# Side-chain replacements in a nanobody against ribosomal protein uL23

The starting design is a nanobody modelled against large ribosomal subunit protein uL23 from Planctomycetota. All structures and binding changes here are computed predictions, not measurements.

Target: MTNLDRFYSIIRKPVLSEKATYDTGGRNAYHFRVPVDANKVEIKRAVEKLFNVKVTKVNTLTKRAKPVRRGWVSGTSQAWKRAMVTIAQGQTIEIL

Starting nanobody: EVQLVESGGGLVQAGGSLRLSCVASGIDIRDYAFAWYRQPPGNERDWVATIWDGLITKADSVKGRFTVSRDNAKNTLYLQMNSLEPEDTATYYCWDLPYQIWGQGTLVTVSS

A model of the two together, with the target as the first chain:
Amino acid sequence: MTNLDRFYSIIRKPVLSEKATYDTGGRNAYHFRVPVDANKVEIKRAVEKLFNVKVTKVNTLTKRAKPVRRGWVSGTSQAWKRAMVTIAQGQTIEIL
Amino acid sequence: EVQLVESGGGLVQAGGSLRLSCVASGIDIRDYAFAWYRQPPGNERDWVATIWDGLITKADSVKGRFTVSRDNAKNTLYLQMNSLEPEDTATYYCWDLPYQIWGQGTLVTVSS
């Protein structure tokens, strides 16, 4: 229980709610936005704990921060990480 | 104090349907993960389904037959069970991940 807040902070929403991900070779992979400091072990554990599934693979890609402007103020977007999480055949994560 | 109260169980014929309810108090169902478990007579509890923030996973044995939903205004989770079979006979429990509280359970009996 000591890391429960961390688990809820790692997995928010799917980046892509895509049928194409489900259709590609039956891979059963899901994309999430995760914090840049999340590692593959943490992501696997969070998905398994929160959704009670078996994670077979985690691939990550860090997205660079980029400049943005909002009205009269300049800034940079927050860097973020995309995780592709593959779960065991026969399991799925549904989106309401 | 966190409480979970299940209802909706009963006797149903094979092939039938039931909808179970889990009313939560002391915890907001929108903020945390919740799960349905079941305990067949003489056996250990088996995981049935999990819901968190609109994302749902289900056990292989119930995929395509059971549907999870929620009513945020009533702070209530639902388990819609269709195409019921005798092996679905069990006491069904609602469980919350953050506090690990169980409800009292609701018995489902499926006759052949």

Numbering runs sequentially along each chain, without an antibody scheme. The nanobody's CDR2 loop lies along the target's C-terminal tail, pairing backbones with target Glu94 and Leu96, while CDR1 and CDR3 meet the helix bearing target Tyr8. Each trial alters the baseline, the best nanobody so far.

## Trial 1: Leu55→Ser + Leu97→Ser

What happens when leucines in CDR2 and CDR3 become serines?

Result: The variant comes out far behind in the prediction, with no reliable pose. Binder Leu55 normally rests against target Pro14, Phe51, Ile93 and Ile95, and binder Leu97 against target Leu4, Tyr8 and Lys49. Small, polar serines probably cannot supply that hydrophobic packing.

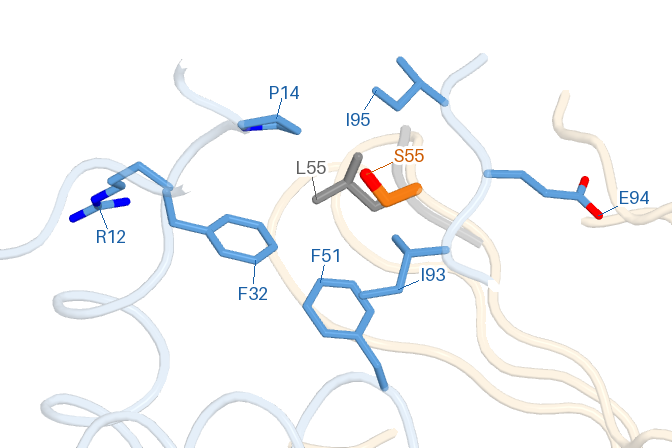
Leu55→Ser, overlaid on the baseline pose near target Pro14, Phe51 and Ile95, with the old side chain gray, the new orange and target residues blue. The close-ups each come from a single predicted structure, whose polar contacts are dashed; some don't hold up in repeat predictions, and the text doesn't count them.

## Trial 2: Thr50→Arg

How does arginine fare at this CDR2 position?

Result: It is predicted to be strongly deleterious, and no dependable pose emerges. The threonine only grazes target Leu50 and Phe51, so crowding by a long, charged side chain is likelier than lost contact.

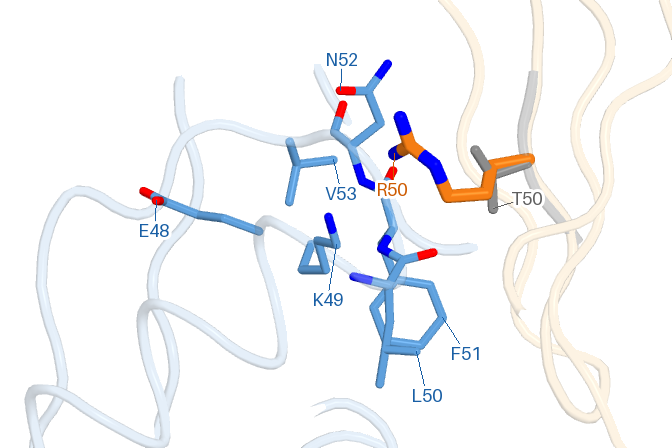
Thr50→Arg, overlaid on the baseline pose near target Leu50 and Phe51.

## Trial 3: Ile56→Arg + Lys58→Ser

What if CDR2's positive charge shifts along the loop?

Result: The pair is predicted to bind more weakly, and its placement is uncertain. It removes the isoleucine's packing on target Leu96 and the lysine's salt bridge to target Glu94; either could matter.

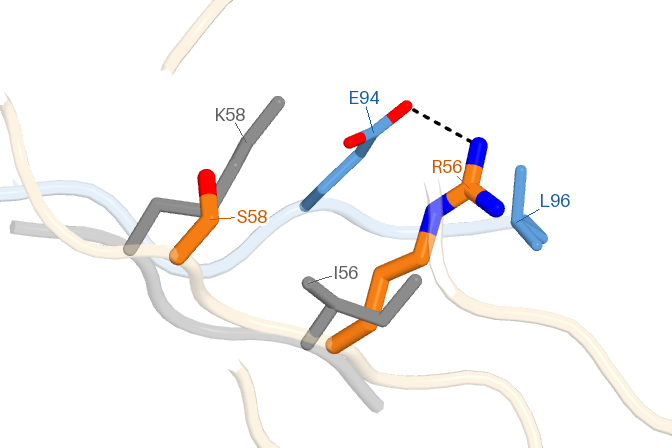
Ile56→Arg + Lys58→Ser beside target Glu94 and Leu96.

## Trial 4: Thr57→Leu + Gln100→Ile

What do hydrophobic replacements in CDR2 and CDR3 do?

Result: They fall far behind in the prediction, without a trustworthy pose. Binder Gln100 has no steady contact, so suspicion falls on binder Thr57, which hydrogen-bonds to target Phe51's backbone and nestles against target Val53 and Ile93. Leucine lacks its hydroxyl.

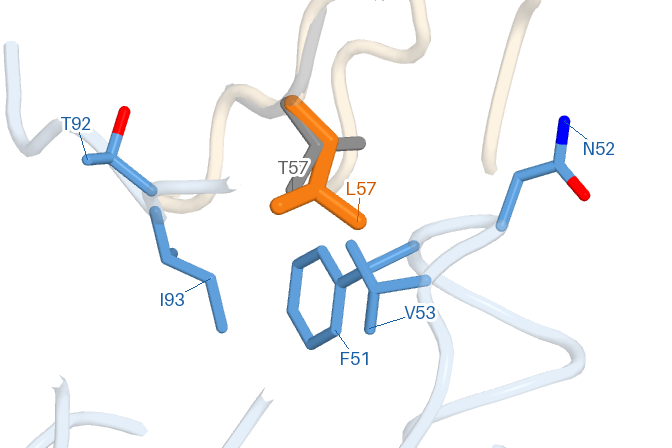
Thr57→Leu, overlaid on the baseline pose near target Phe51, Val53 and Ile93.

## Trial 5: Trp52→Tyr + Asp53→Leu

How do these neighbouring CDR2 replacements fare?

Result: The variant is predicted to bind much more tightly and becomes the baseline. Tyrosine keeps tryptophan's packing on target Tyr8, Ile11, Leu50 and Phe51, gives up Arg12, and hydrogen-bonds to Ile11's backbone. Leucine lies against target Ile11 and Arg12, where aspartate only brushed the surface. Binder Arg70 also reaches target Leu96. Both replacements plausibly contribute.

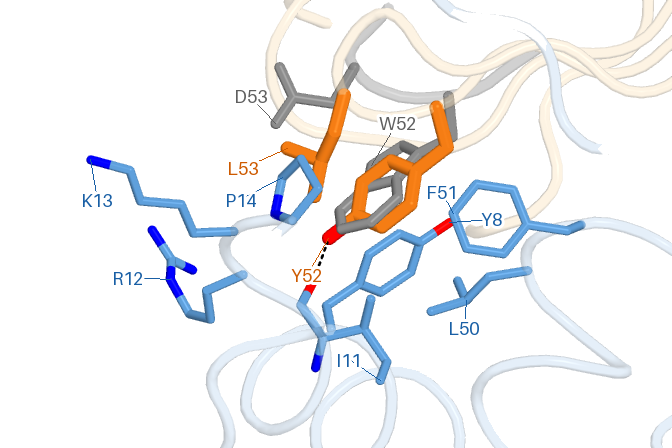
Trp52→Tyr + Asp53→Leu among target Tyr8, Ile11, Arg12 and Phe51.

## Trial 6: Ala33→Ser + Lys58→Arg

What follows from conservative replacements in CDR1 and CDR2?

Result: They are predicted to be neutral, so the baseline stays. Serine keeps the backbone hydrogen bond to target Tyr8 but trades packing there for contact with target Leu50, including a hydrogen bond to its backbone. Arginine preserves the salt bridge to target Glu94.

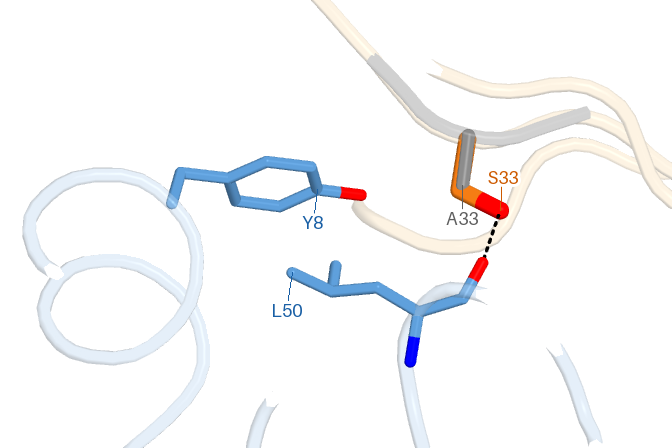
Ala33→Ser beside target Tyr8 and Leu50.

## Trial 7: Tyr32→Asp + Leu55→Gly

What if large side chains in CDR1 and CDR2 shrink?

Result: Much weaker binding is predicted, with no settled pose. Aspartate removes the ring lying against target Tyr8, and glycine leaves nothing to fill the leucine's hydrophobic pocket, which in this baseline includes target Phe32.

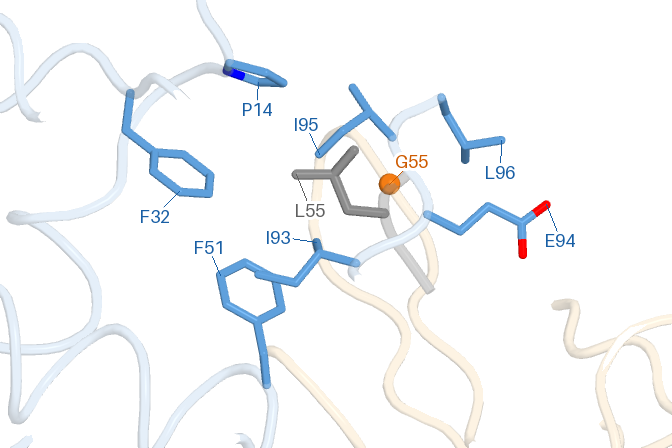
Leu55→Gly amid target Pro14, Phe32, Phe51 and Ile95.

## Trial 8: Ala33→Ser

What does this serine do alone?

Result: The prediction is essentially level, and alanine stays. The hydrogen bond to target Leu50's backbone reappears, perhaps merely offsetting lost packing on target Tyr8. An extra hydrogen bond need not be a net gain.

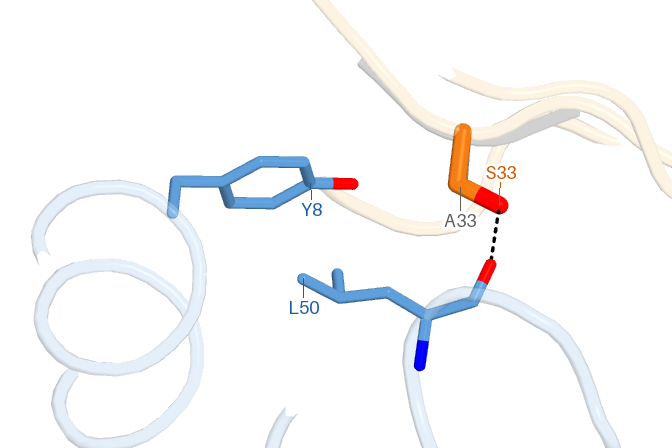
Ala33→Ser near target Tyr8 and Leu50.

## Trial 9: Pro98→Phe

How does an aromatic ring fare in CDR3?

Result: It is predicted to be beneficial and joins the baseline. Proline touches only target Tyr8, whereas phenylalanine also covers target Leu4 and Asp5, probably burying more of the helix.

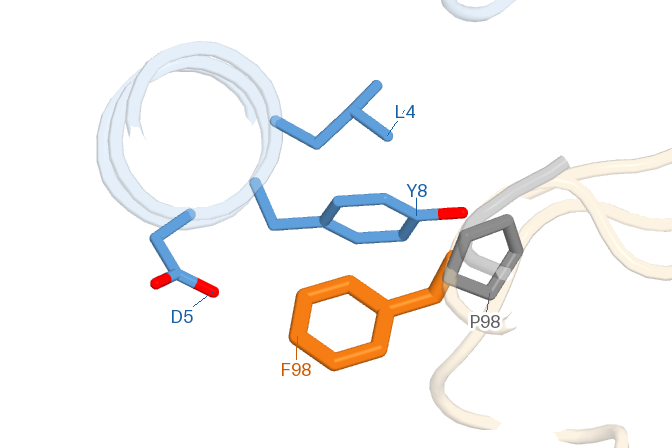
Pro98→Phe beside target Leu4, Asp5 and Tyr8.

## Trial 10: Leu55→Val

What does a shorter hydrophobic side chain do here?

Result: Valine comes out far behind in the prediction. It still meets target Pro14, Phe51 and Ile93 but no longer Phe32 or Ile95, and binder Lys63 loses its hydrogen bond to target Gly90's backbone. The pocket apparently needs reach as well as hydrophobicity.

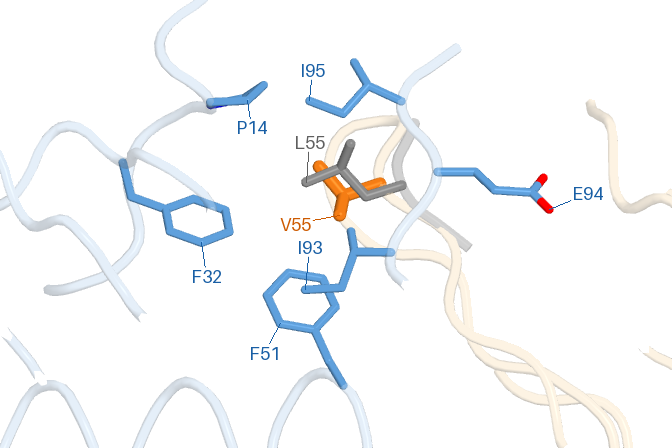
Leu55→Val amid target Pro14, Phe32, Phe51 and Ile95.

## Trial 11: Phe98→Lys + Gln100→Val

How does this CDR3 pair compare?

Result: Predicted to bind more tightly, it becomes the baseline. Lysine exchanges the ring's packing for a salt bridge to target Asp5, and binder Leu97's backbone gains a hydrogen bond to target Tyr8. Valine, like glutamine, makes no steady contact, so charge pairing is the likelier explanation, though it is not isolated.

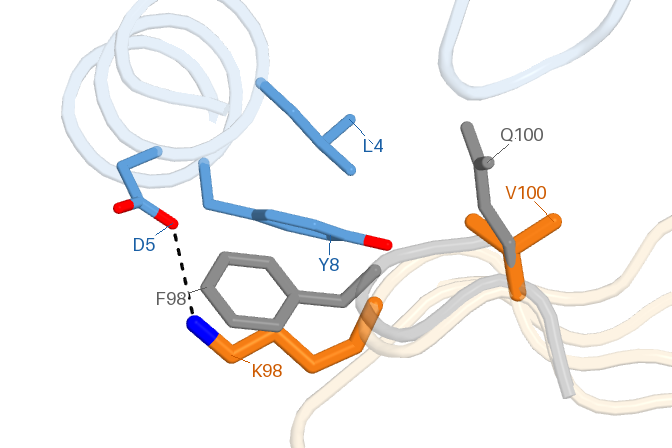
Phe98→Lys + Gln100→Val, with target Leu4, Asp5 and Tyr8.

## Trial 12: Thr57→Ser + Lys98→Asn

What about smaller polar residues in CDR2 and CDR3?

Result: The prediction puts them far behind. Serine retains the hydrogen bond to target Phe51 but loses target Val53 and Ile93, presumably for want of a methyl group. Asparagine touches target Tyr8 instead of pairing with Asp5, and binder Leu97's hydrogen bond disappears.

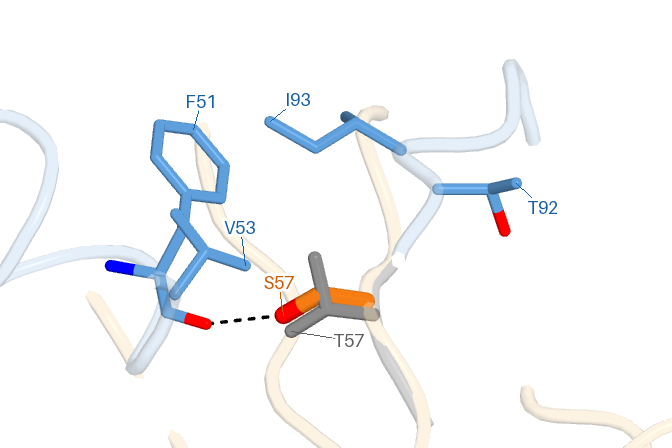
Thr57→Ser near target Phe51, Val53 and Ile93.

## Trial 13: Tyr32→Leu + Gly54→Met

How do flexible hydrophobic side chains fare in CDR1 and CDR2?

Result: Together they are predicted to be strongly deleterious. Leucine still touches target Tyr8, and methionine keeps the backbone pairing with target Leu96 while adding Pro14 and Leu16. However, binder Leu53 leaves target Ile11 and binder Leu97 loses its hydrogen bond, suggesting that the loops shift unfavorably.

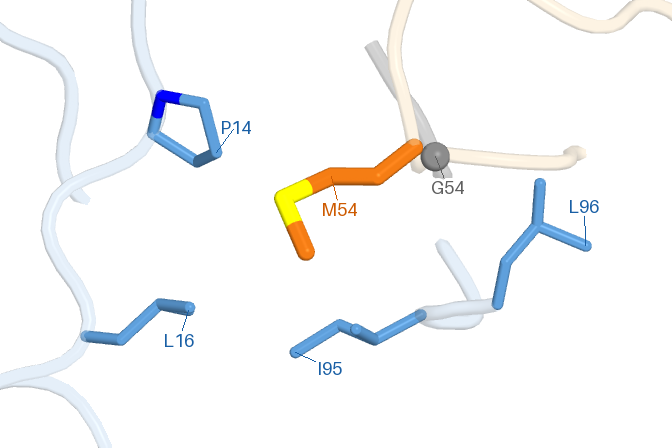
Gly54→Met near target Pro14, Leu16 and Leu96.

## Trial 14: Tyr52→Val + Leu55→Met

What if CDR2's hydrophobic side chains change shape?

Result: The variant is predicted to bind far more weakly. Methionine reaches the same pocket residues as leucine, but valine keeps only target Phe51, losing Tyr8, Leu50 and the hydrogen bond to Ile11. Binder Ala33's hydrogen bond also goes. The missing tyrosine is the likelier cause.

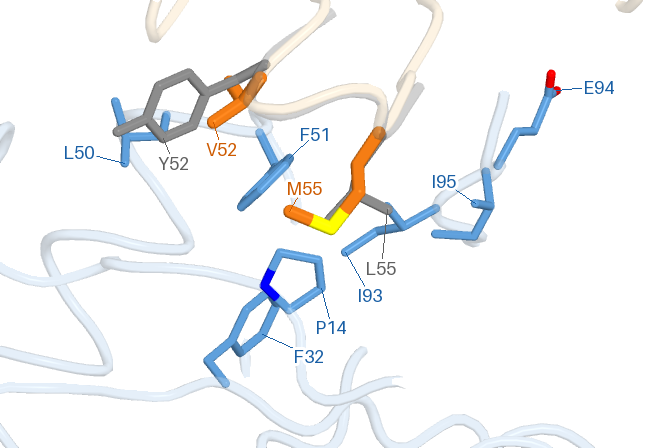
Tyr52→Val + Leu55→Met near target Pro14, Leu50 and Phe51.

## Trial 15: Asp31→Leu + Tyr32→Met

How does a more aliphatic CDR1 fare?

Result: It comes out behind in the prediction. Leucine, like aspartate, only skims target Tyr8, while methionine takes over tyrosine's contact with it. Binder Leu97's hydrogen bond is lost, but the contacts otherwise explain little.

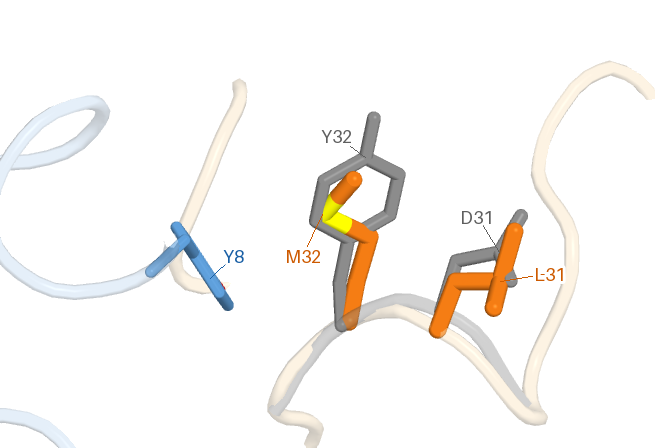
Asp31→Leu + Tyr32→Met beside target Tyr8.

## Trial 16: Tyr32→Met + Tyr52→Phe

What happens when these CDR1 and CDR2 tyrosines are replaced?

Result: Predicted binding is much weaker. Both new side chains keep their packing partners, but phenylalanine cannot hydrogen-bond to target Ile11's backbone, and binder Leu97's hydrogen bond again vanishes. The steeper drop than in trial 15 suggests, without isolating it, that binder Tyr52's hydroxyl matters.

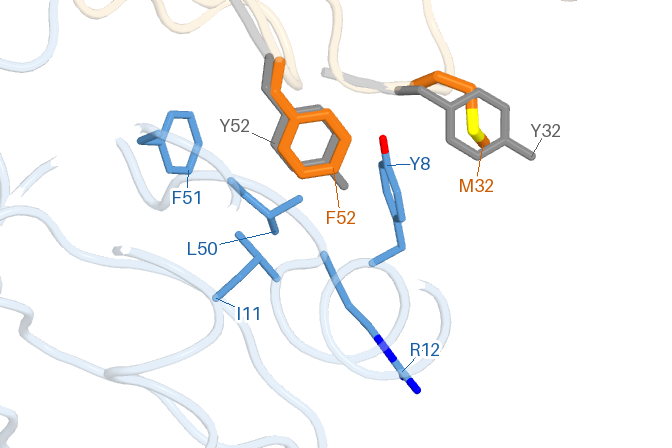
Tyr32→Met + Tyr52→Phe near target Tyr8, Ile11 and Phe51.

## Trial 17: Leu55→Asp + Ile56→Ser

What does a more polar CDR2 do?

Result: It is predicted to be highly deleterious, yielding no reliable pose. Aspartate would bury a charge in the hydrophobic pocket, and serine would probably forfeit isoleucine's packing on target Leu96.

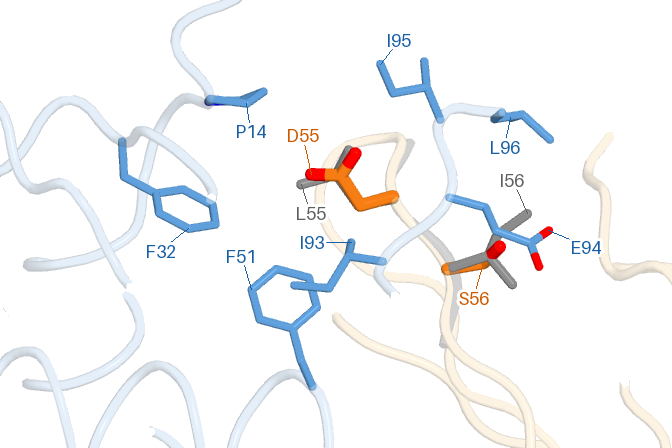
Leu55→Asp + Ile56→Ser, overlaid on the baseline pose near target Phe51, Ile95 and Leu96.

## Trial 18: Gly54→Phe + Ile56→Arg

How do larger side chains fare along CDR2?

Result: They come out behind in the prediction. Backbone pairing survives and arginine adds a salt bridge to target Glu94, but phenylalanine finds no packing partner. Binder Leu53, Lys58 and Arg70 lose packing on target Ile11, Glu94 and Leu96 respectively, which may outweigh the gain.

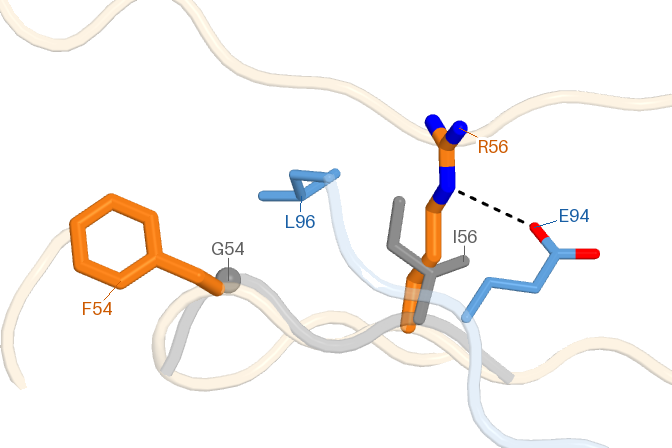
Gly54→Phe + Ile56→Arg beside target Glu94 and Leu96.

## The final design and what the target favors

The best design, from trial 11, carries Trp52→Tyr + Asp53→Leu + Pro98→Lys + Gln100→Val. It has a confidently modelled interface and is predicted to bind much more tightly than the start.

Final nanobody: EVQLVESGGGLVQAGGSLRLSCVASGIDIRDYAFAWYRQPPGNERDWVATIYLGLITKADSVKGRFTVSRDNAKNTLYLQMNSLEPEDTATYYCWDLKYVIWGQGTLVTVSS

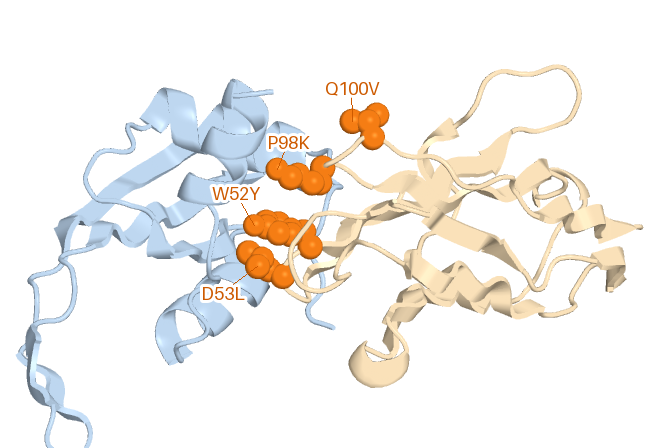
The final complex, with the target pale blue, the binder pale orange and side chains differing from the start as orange spheres.

The predictions favor an interface centred on CDR2. Binder Leu55 fills the pocket formed by target Pro14, Phe32, Phe51, Ile93 and Ile95. Binder Tyr52 offers a ring and a hydroxyl near target Ile11, with hydrophobic Leu53 alongside, while binder Thr57 combines a hydrogen bond with compact packing. Binder Gly54 and Ile56 pair with the tail's backbone.

At the edges, the predictions favor positive charge at binder positions 58 and 98, facing target Glu94 and Asp5, with binder Tyr32 and Leu97 against the helix. Binder position 33 accepts alanine or serine.

They disfavor arginine at binder position 50 and a shorter side chain at 55. On the evidence of paired replacements only, they also disfavor polar residues at 55, bulk at 54, and giving up binder Tyr32, Tyr52, Ile56 or Thr57.